# Reading a minibinder's interface with a CENP-V/GFA domain-containing protein

The binder covers a mixed surface on its target, a CENP-V/GFA domain-containing protein from Gammaproteobacteria. Strands supply small polar and nonpolar side chains, a loop presents a tryptophan, and a helix near the C-terminus offers aromatic rings before giving way to an acidic tail. The binder is a 66-residue minibinder with two helices.

Target sequence: MKGTCLCGAIEVTAPKHNEVSLCHCDMCRKWSSGPLHAVHCGPDVTFSGAEPKRYQSSQWAVRGFCAECGTNIYYHLLATDEYILSAGLFNEPDFKLSLEIFTDEKPAYYDLQPHSKKMTAQEVFDQYAPEE

Starting binder sequence: QPRPTFRSAAERRRRKRRLARRARREFRRVLREYRRLKAAGEDTLALFREASEIAKILVYTPDVNQ

Predicted complex (target, then binder):
């Protein structure tokens, strides 16, 4: 699948995926002005035209964006070389929302989707690091 | 940070497994400290944010769970 930033300076090519997730954490909301709408595309992602500008947001990950128009492009996991792409880069008609995480960090002024799997911060933590 | 490079598929899988074990270990350590400070009524914002970043990695990247 192919997508672009707002100004078209960056073209993104990725393997076909149709599942979209939302992250409601405060960092994703600062970055996206809403939940991050994410597609996990794995390592086989390429960029043509301009290269995304990089901001290392933690020791684990880099956020990429267009230096010309500011479009958020990716969350890049350095350890596995895997890309989580902004769903809005693409016009895929079969995208479906399947998962929402950090749902208890969601502000009151917008609603959750009715048909997604939902996980609070505590549920995520307990699933991936249960208390010993 | 530049993209990592791997010389073979087997090397890529081995390096991914080592880094996944490190990420899980860091996650457990960060969460233990977060839970301790929370129980004590201390400020937890920085630890909560760090835990949330690692947790997103684990949720969104099944290869980290292997």

Every structure here is a computed model, and every binding outcome is a prediction rather than a measurement. Each variant makes one or more swaps in the reference, meaning the best design so far, and is compared with it. Swaps are always in the binder.

## The first helix's edge and the patch around target E105

R15W leaves predicted binding about where it was. Neither arginine nor tryptophan at this position in the first helix keeps a steady contact with the target, so the large ring probably has nothing to bury itself against. The starting design remains the reference.

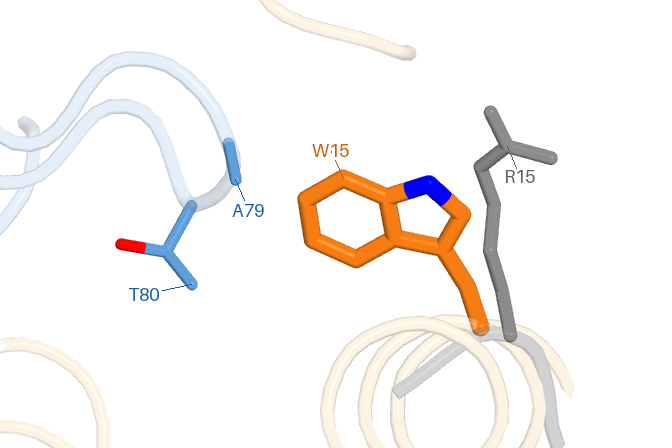
R15W near target A79 and T80, with the old binder laid onto the new pose, the old side chain gray, the new one orange and target residues blue. Only one of the repeated predictions is pictured each time, with dashes for its possible hydrogen bonds; the text goes by what most predictions agree on, which may be fewer bonds.

S52K, in the second helix, makes a better predicted binder. The serine touches only target F102, whereas the lysine lies against target C25, M27, F102, E105 and F125 and forms salt bridges with D26 and E105. Lysine seems to suit this patch because its hydrocarbon stem can cover nonpolar surface while its charged tip reaches the acids. This variant becomes the reference.

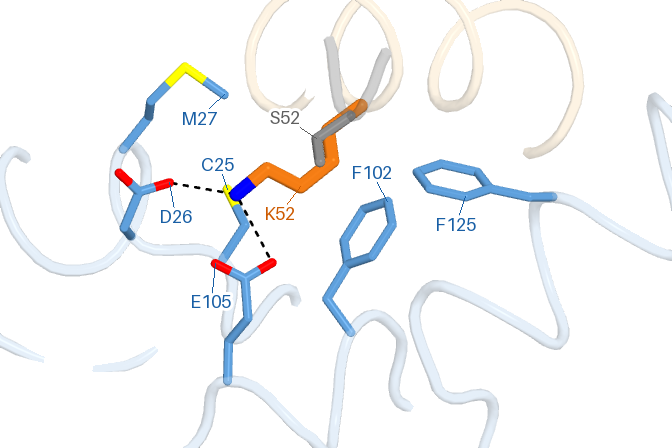
S52K among target C25, D26, M27, F102, E105 and F125.

The variant combining R3M, L31V and K52Y is predicted to bind more weakly and is set aside. Binder M3 loses the arginine's contacts, including a salt bridge to target D81, while binder V31 keeps target F125 and adds A129. The tyrosine hydrogen-bonds to target E105 but cannot make the lysine's salt bridges. Lost charge pairing is a plausible cost, though the swaps are not separated here.

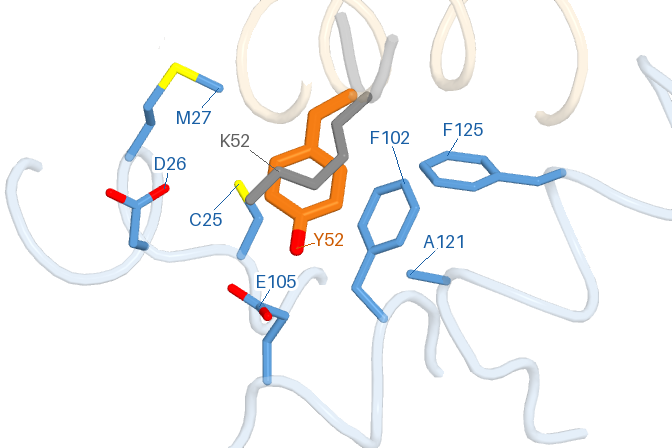
K52Y with target C25, D26, M27, F102, E105, A121 and F125.

F48I gives a poorer predicted binder and is not kept. From the second helix, the phenylalanine spans target E105, A121 and F125, but isoleucine reaches only F125. Both side chains are hydrophobic, which suggests that the ring's breadth and shape matter.

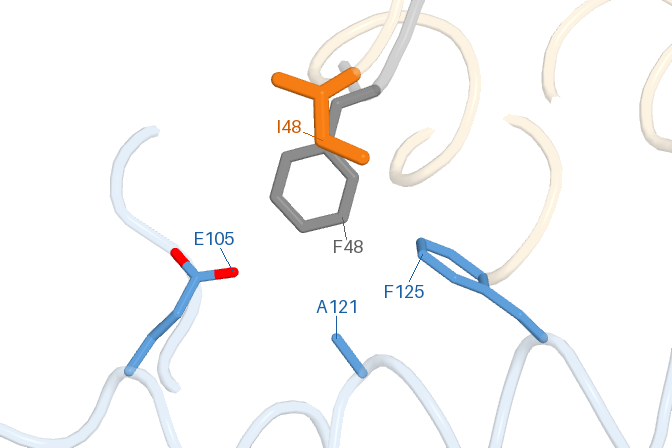
F48I beside target E105, A121 and F125.

With R3H, predicted binding is essentially unchanged, and the reference stays. At the start of the first helix, the arginine hydrogen-bonds to the backbone of target P43 and V45, pairs with D81 and rests on Y83. Histidine holds none of these contacts, so they appear to contribute little, however convincing they look.

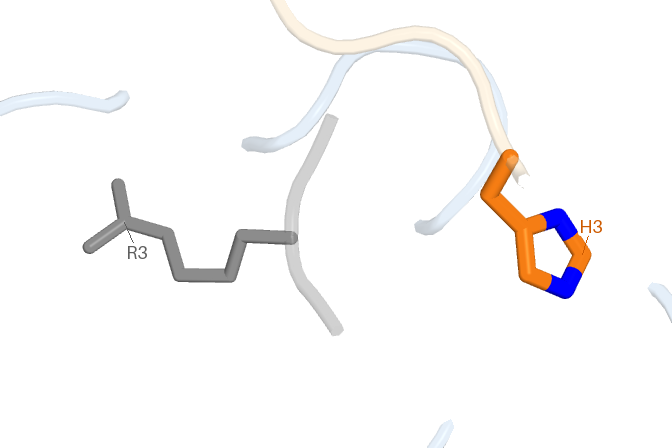
R3H, with the old binder laid onto the new pose and no target residue close enough to be drawn.

K16R also makes no appreciable difference to the prediction and is not adopted here. Either residue in this first-helix position touches target T80 and forms a salt bridge with E82, as one might expect of two long, positive side chains.

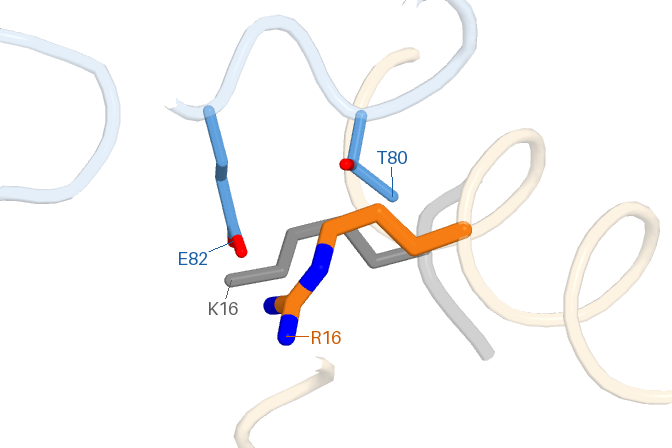
K16R next to target T80 and E82.

## Around target W60, F125 and Y128

Together, E26I, A51V and L58K yield a far poorer predicted binder. In the reference, the original residues lie against target W60, F125 and Y128, respectively. The variant cannot be placed reliably on the target, so its new contacts are unknown. A branched valine might crowd the alanine's site, or a charged lysine might suit the leucine's site badly, but no single swap can be blamed. None is kept.

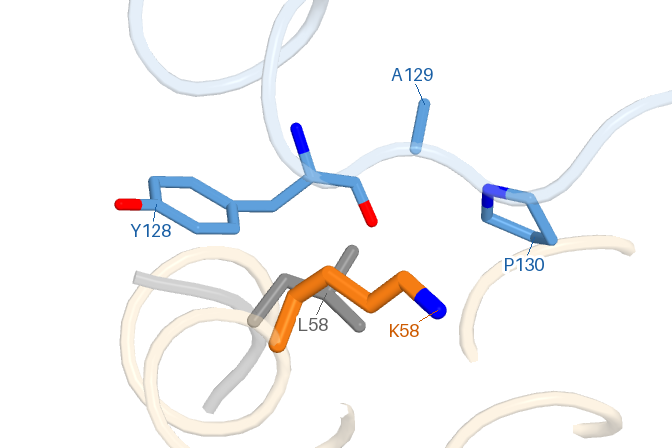
L58K near target Y128, A129 and P130.

E50M is predicted to bind about as well as the reference, which stays in place. The glutamate, in the second helix, hydrogen-bonds to target Q59, while methionine finds no lasting partner. That bond seems dispensable, perhaps because water can satisfy the same groups.

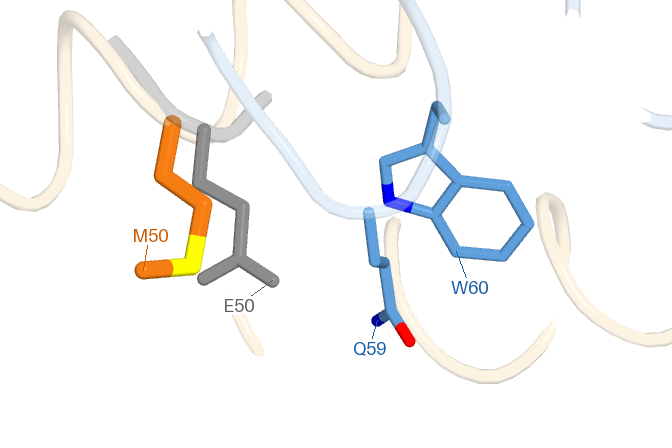
E50M beside target Q59 and W60.

The F27L variant is predicted to bind far more tightly and becomes the reference. The phenylalanine in the first helix meets target F125, Y128 and A129, and leucine keeps only F125 and A129. Nearby, however, binder R24 now touches target A129, and binder R28 hydrogen-bonds to the backbone of target P130. The smaller side chain may let the helix settle against the target's tail, which would explain how a residue can touch less and still help.

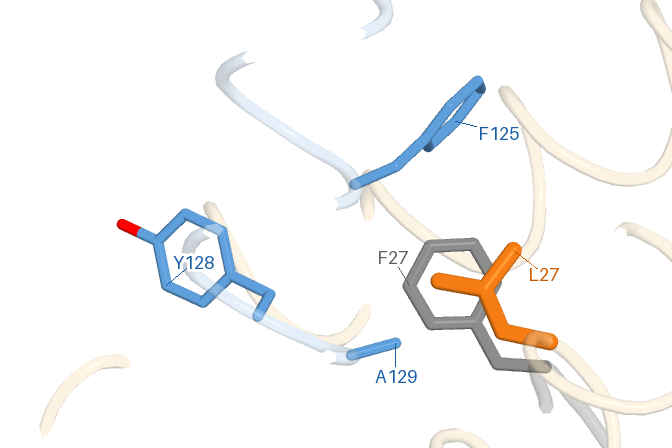
F27L with target F125, Y128 and A129.

Combining P4R, K16R and I54L produces a better predicted binder, and all three swaps pass into the reference. Neither new arginine holds a steady contact, so position 4 gives up target D81 and position 16 gives up target T80 and E82. Binder L54 lies against target W60 as the isoleucine did, and binder E50 and E53 now engage that tryptophan too. A better fit around its ring is a reasonable guess. K16R alone was neutral earlier, but neither of the other swaps is tested separately.

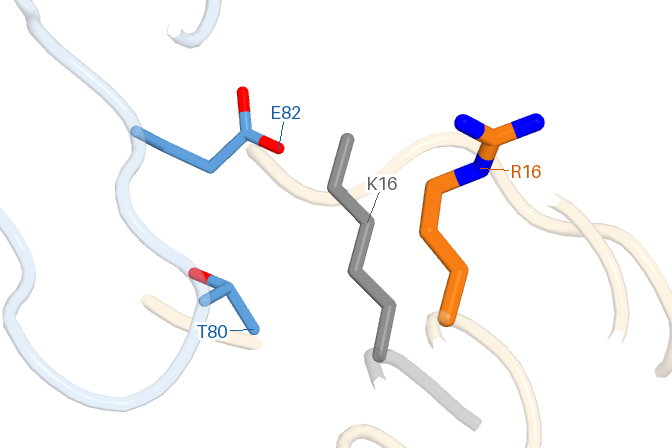
K16R, one of the combined swaps, with target T80 and E82.

## The target's C-terminal stretch

R28I is predicted to weaken binding greatly and is dropped. The arginine reaches from the first helix to hydrogen-bond with the backbone of target P130 and form a salt bridge with E132. Isoleucine can do neither and simply touches target A129. This acidic tail apparently calls for a long, positive hydrogen-bond donor.

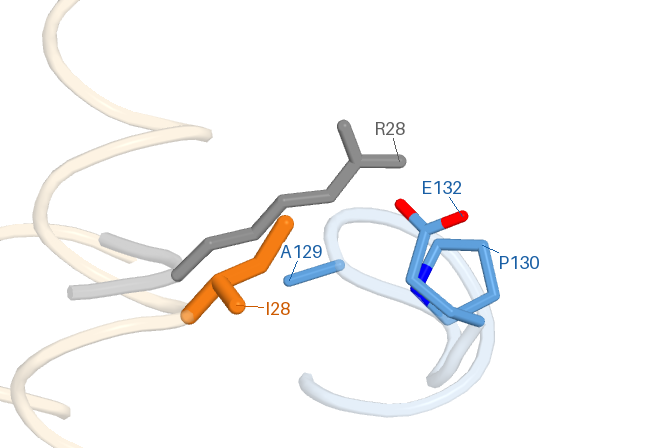
R28I alongside target A129, P130 and E132.

One helical turn away, R24K makes a poorer predicted binder, so the arginine stays. Both residues touch target A129 and carry the same charge, so the local contacts do not explain the result. Losses elsewhere, such as binder F48 parting from target E105 and binder I57 from target L77, hint at a shifted pose.

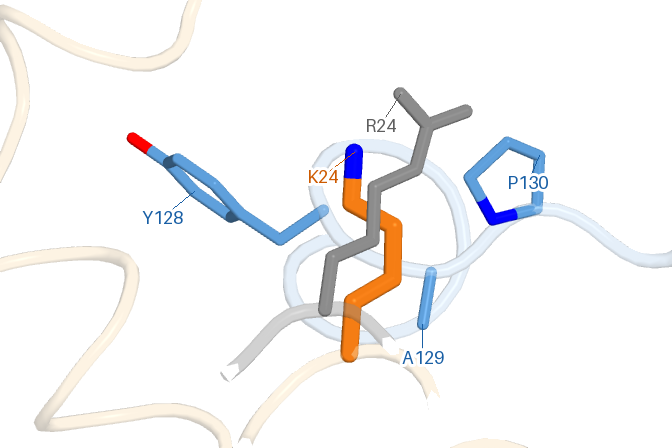
R24K near target Y128, A129 and P130.

Predicted binding is weaker with V59Y, which is not carried forward. The valine, late in the second helix, rests against target Y128. Tyrosine keeps that contact, adds target L99 and I101, and hydrogen-bonds to S21. Meanwhile, binder E53 loses its hydrogen bond to target S57 and binder I57 leaves target L77, so making room for the ring may disturb its neighbours.

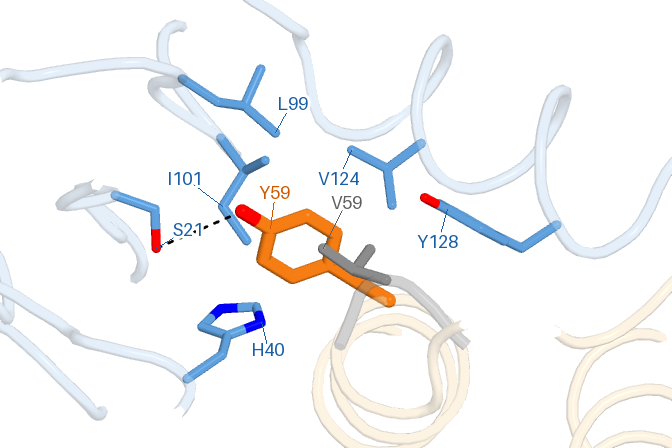
V59Y among target S21, H40, L99, I101, V124 and Y128.

## Along the second helix to the target's strands

R49Y is a poorer predicted binder than the reference and does not replace it. The arginine forms a salt bridge with target D26 and lies against M27. Tyrosine still meets both, but offers the aspartate a neutral hydrogen bond, which probably does not make up for the lost positive charge.

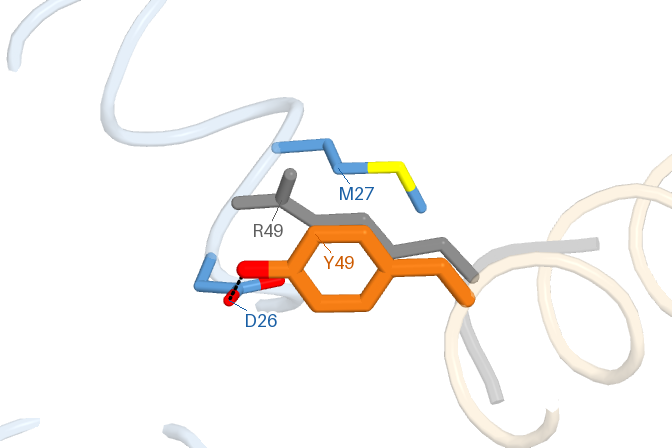
R49Y beside target D26 and M27.

With E50Y, the design is predicted to bind far more weakly, and the glutamate is retained. In the current reference it hydrogen-bonds to target W60, while tyrosine bonds to both Q59 and W60. Elsewhere, binder F48 loses target E105 and A121. Since methionine was tolerated here in an earlier reference, a bulky ring displacing the helix is a likelier cause than the missing charge.

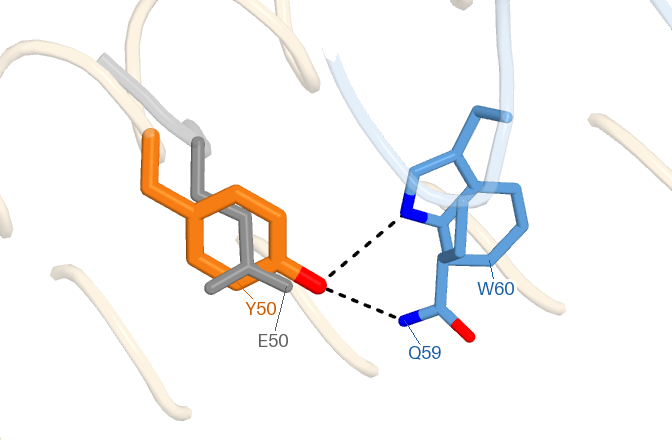
E50Y next to target Q59 and W60.

F48M gives a poorer predicted binder, leaving the reference as it is. Like isoleucine before it, methionine keeps target F125 but loses E105 and A121. A branched and a flexible replacement now share the same shortfall, strengthening the inference that this site favors a broad, flat ring.

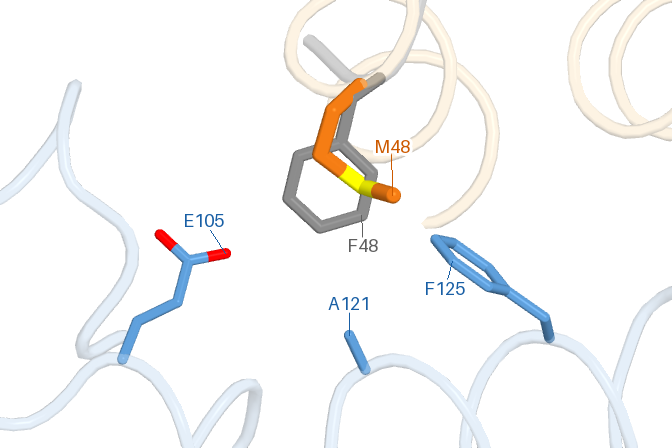
F48M with target E105, A121 and F125.

The Y60W variant is predicted to bind much more weakly and is set aside. At the end of the second helix, the tyrosine hydrogen-bonds to target S21 and nestles against H40, L77 and I84. The binder's new tryptophan keeps the S21 bond and a backbone hydrogen bond to target H40, but its ring lies against target A38, Y75 and I84. The larger ring seems to need a different seat, and preserved hydrogen bonds do not compensate.

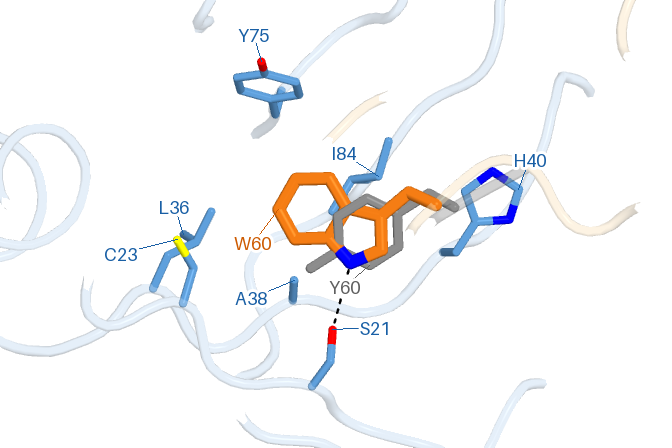
Y60W among target S21, A38, H40, Y75, I84 and their neighbours.

P2A, E50R and Y60F together make a poorer predicted binder, and none is kept. Binder position 2 has no steady contact before or after, and binder R50 loses the glutamate's hydrogen bond to target W60. Lacking a hydroxyl, binder F60 cannot bond to target S21, and its ring trades target H40 and L77 for A38 and Y75. The hydroxyl may help position the ring, but this variant does not isolate its effect.

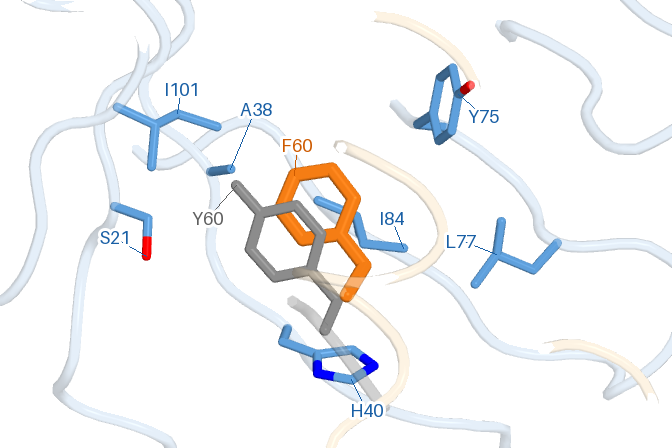
Y60F with target S21, A38, H40, Y75, L77, I84 and I101.

## The interface as a whole

The best design of the series carries P4R, K16R, F27L, S52K and I54L. It is a far better predicted binder than the starting design, and its interface is modelled with confidence.

Final binder sequence: QPRRTFRSAAERRRRRRRLARRARRELRRVLREYRRLKAAGEDTLALFREAKELAKILVYTPDVNQ

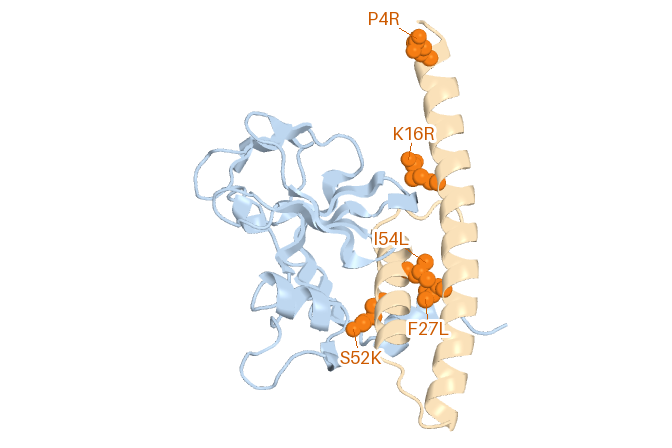
The whole final complex, with the target pale blue, the binder pale orange and side chains that differ from the start shown as orange spheres.

The second helix carries most of the interface. There the predictions favor long, positive side chains at binder positions 49 and 52, facing the patch formed by target D26, M27 and E105. They also favor phenylalanine at 48, a compact valine at 59 and tyrosine at 60. Binder E53, L54 and I57 gather around target W60, while binder A51 and L58 meet target F125 and Y128, though none of these positions is tested alone.

On the first helix, the predictions favor leucine over phenylalanine at binder position 27, with arginines at 24 and 28 along the target's tail. Binder positions 3, 15 and 16 appear tolerant of the single swaps tried.

The changes to avoid, by these predictions, are removing the positive charge at binder positions 28 and 49, giving up the ring at 48, and introducing bulkier aromatics at 50, 59 or 60. A side chain that gains contacts of its own can still unsettle the rest of the interface, so this target appears to reward residues that fit their site while letting both helices stay seated.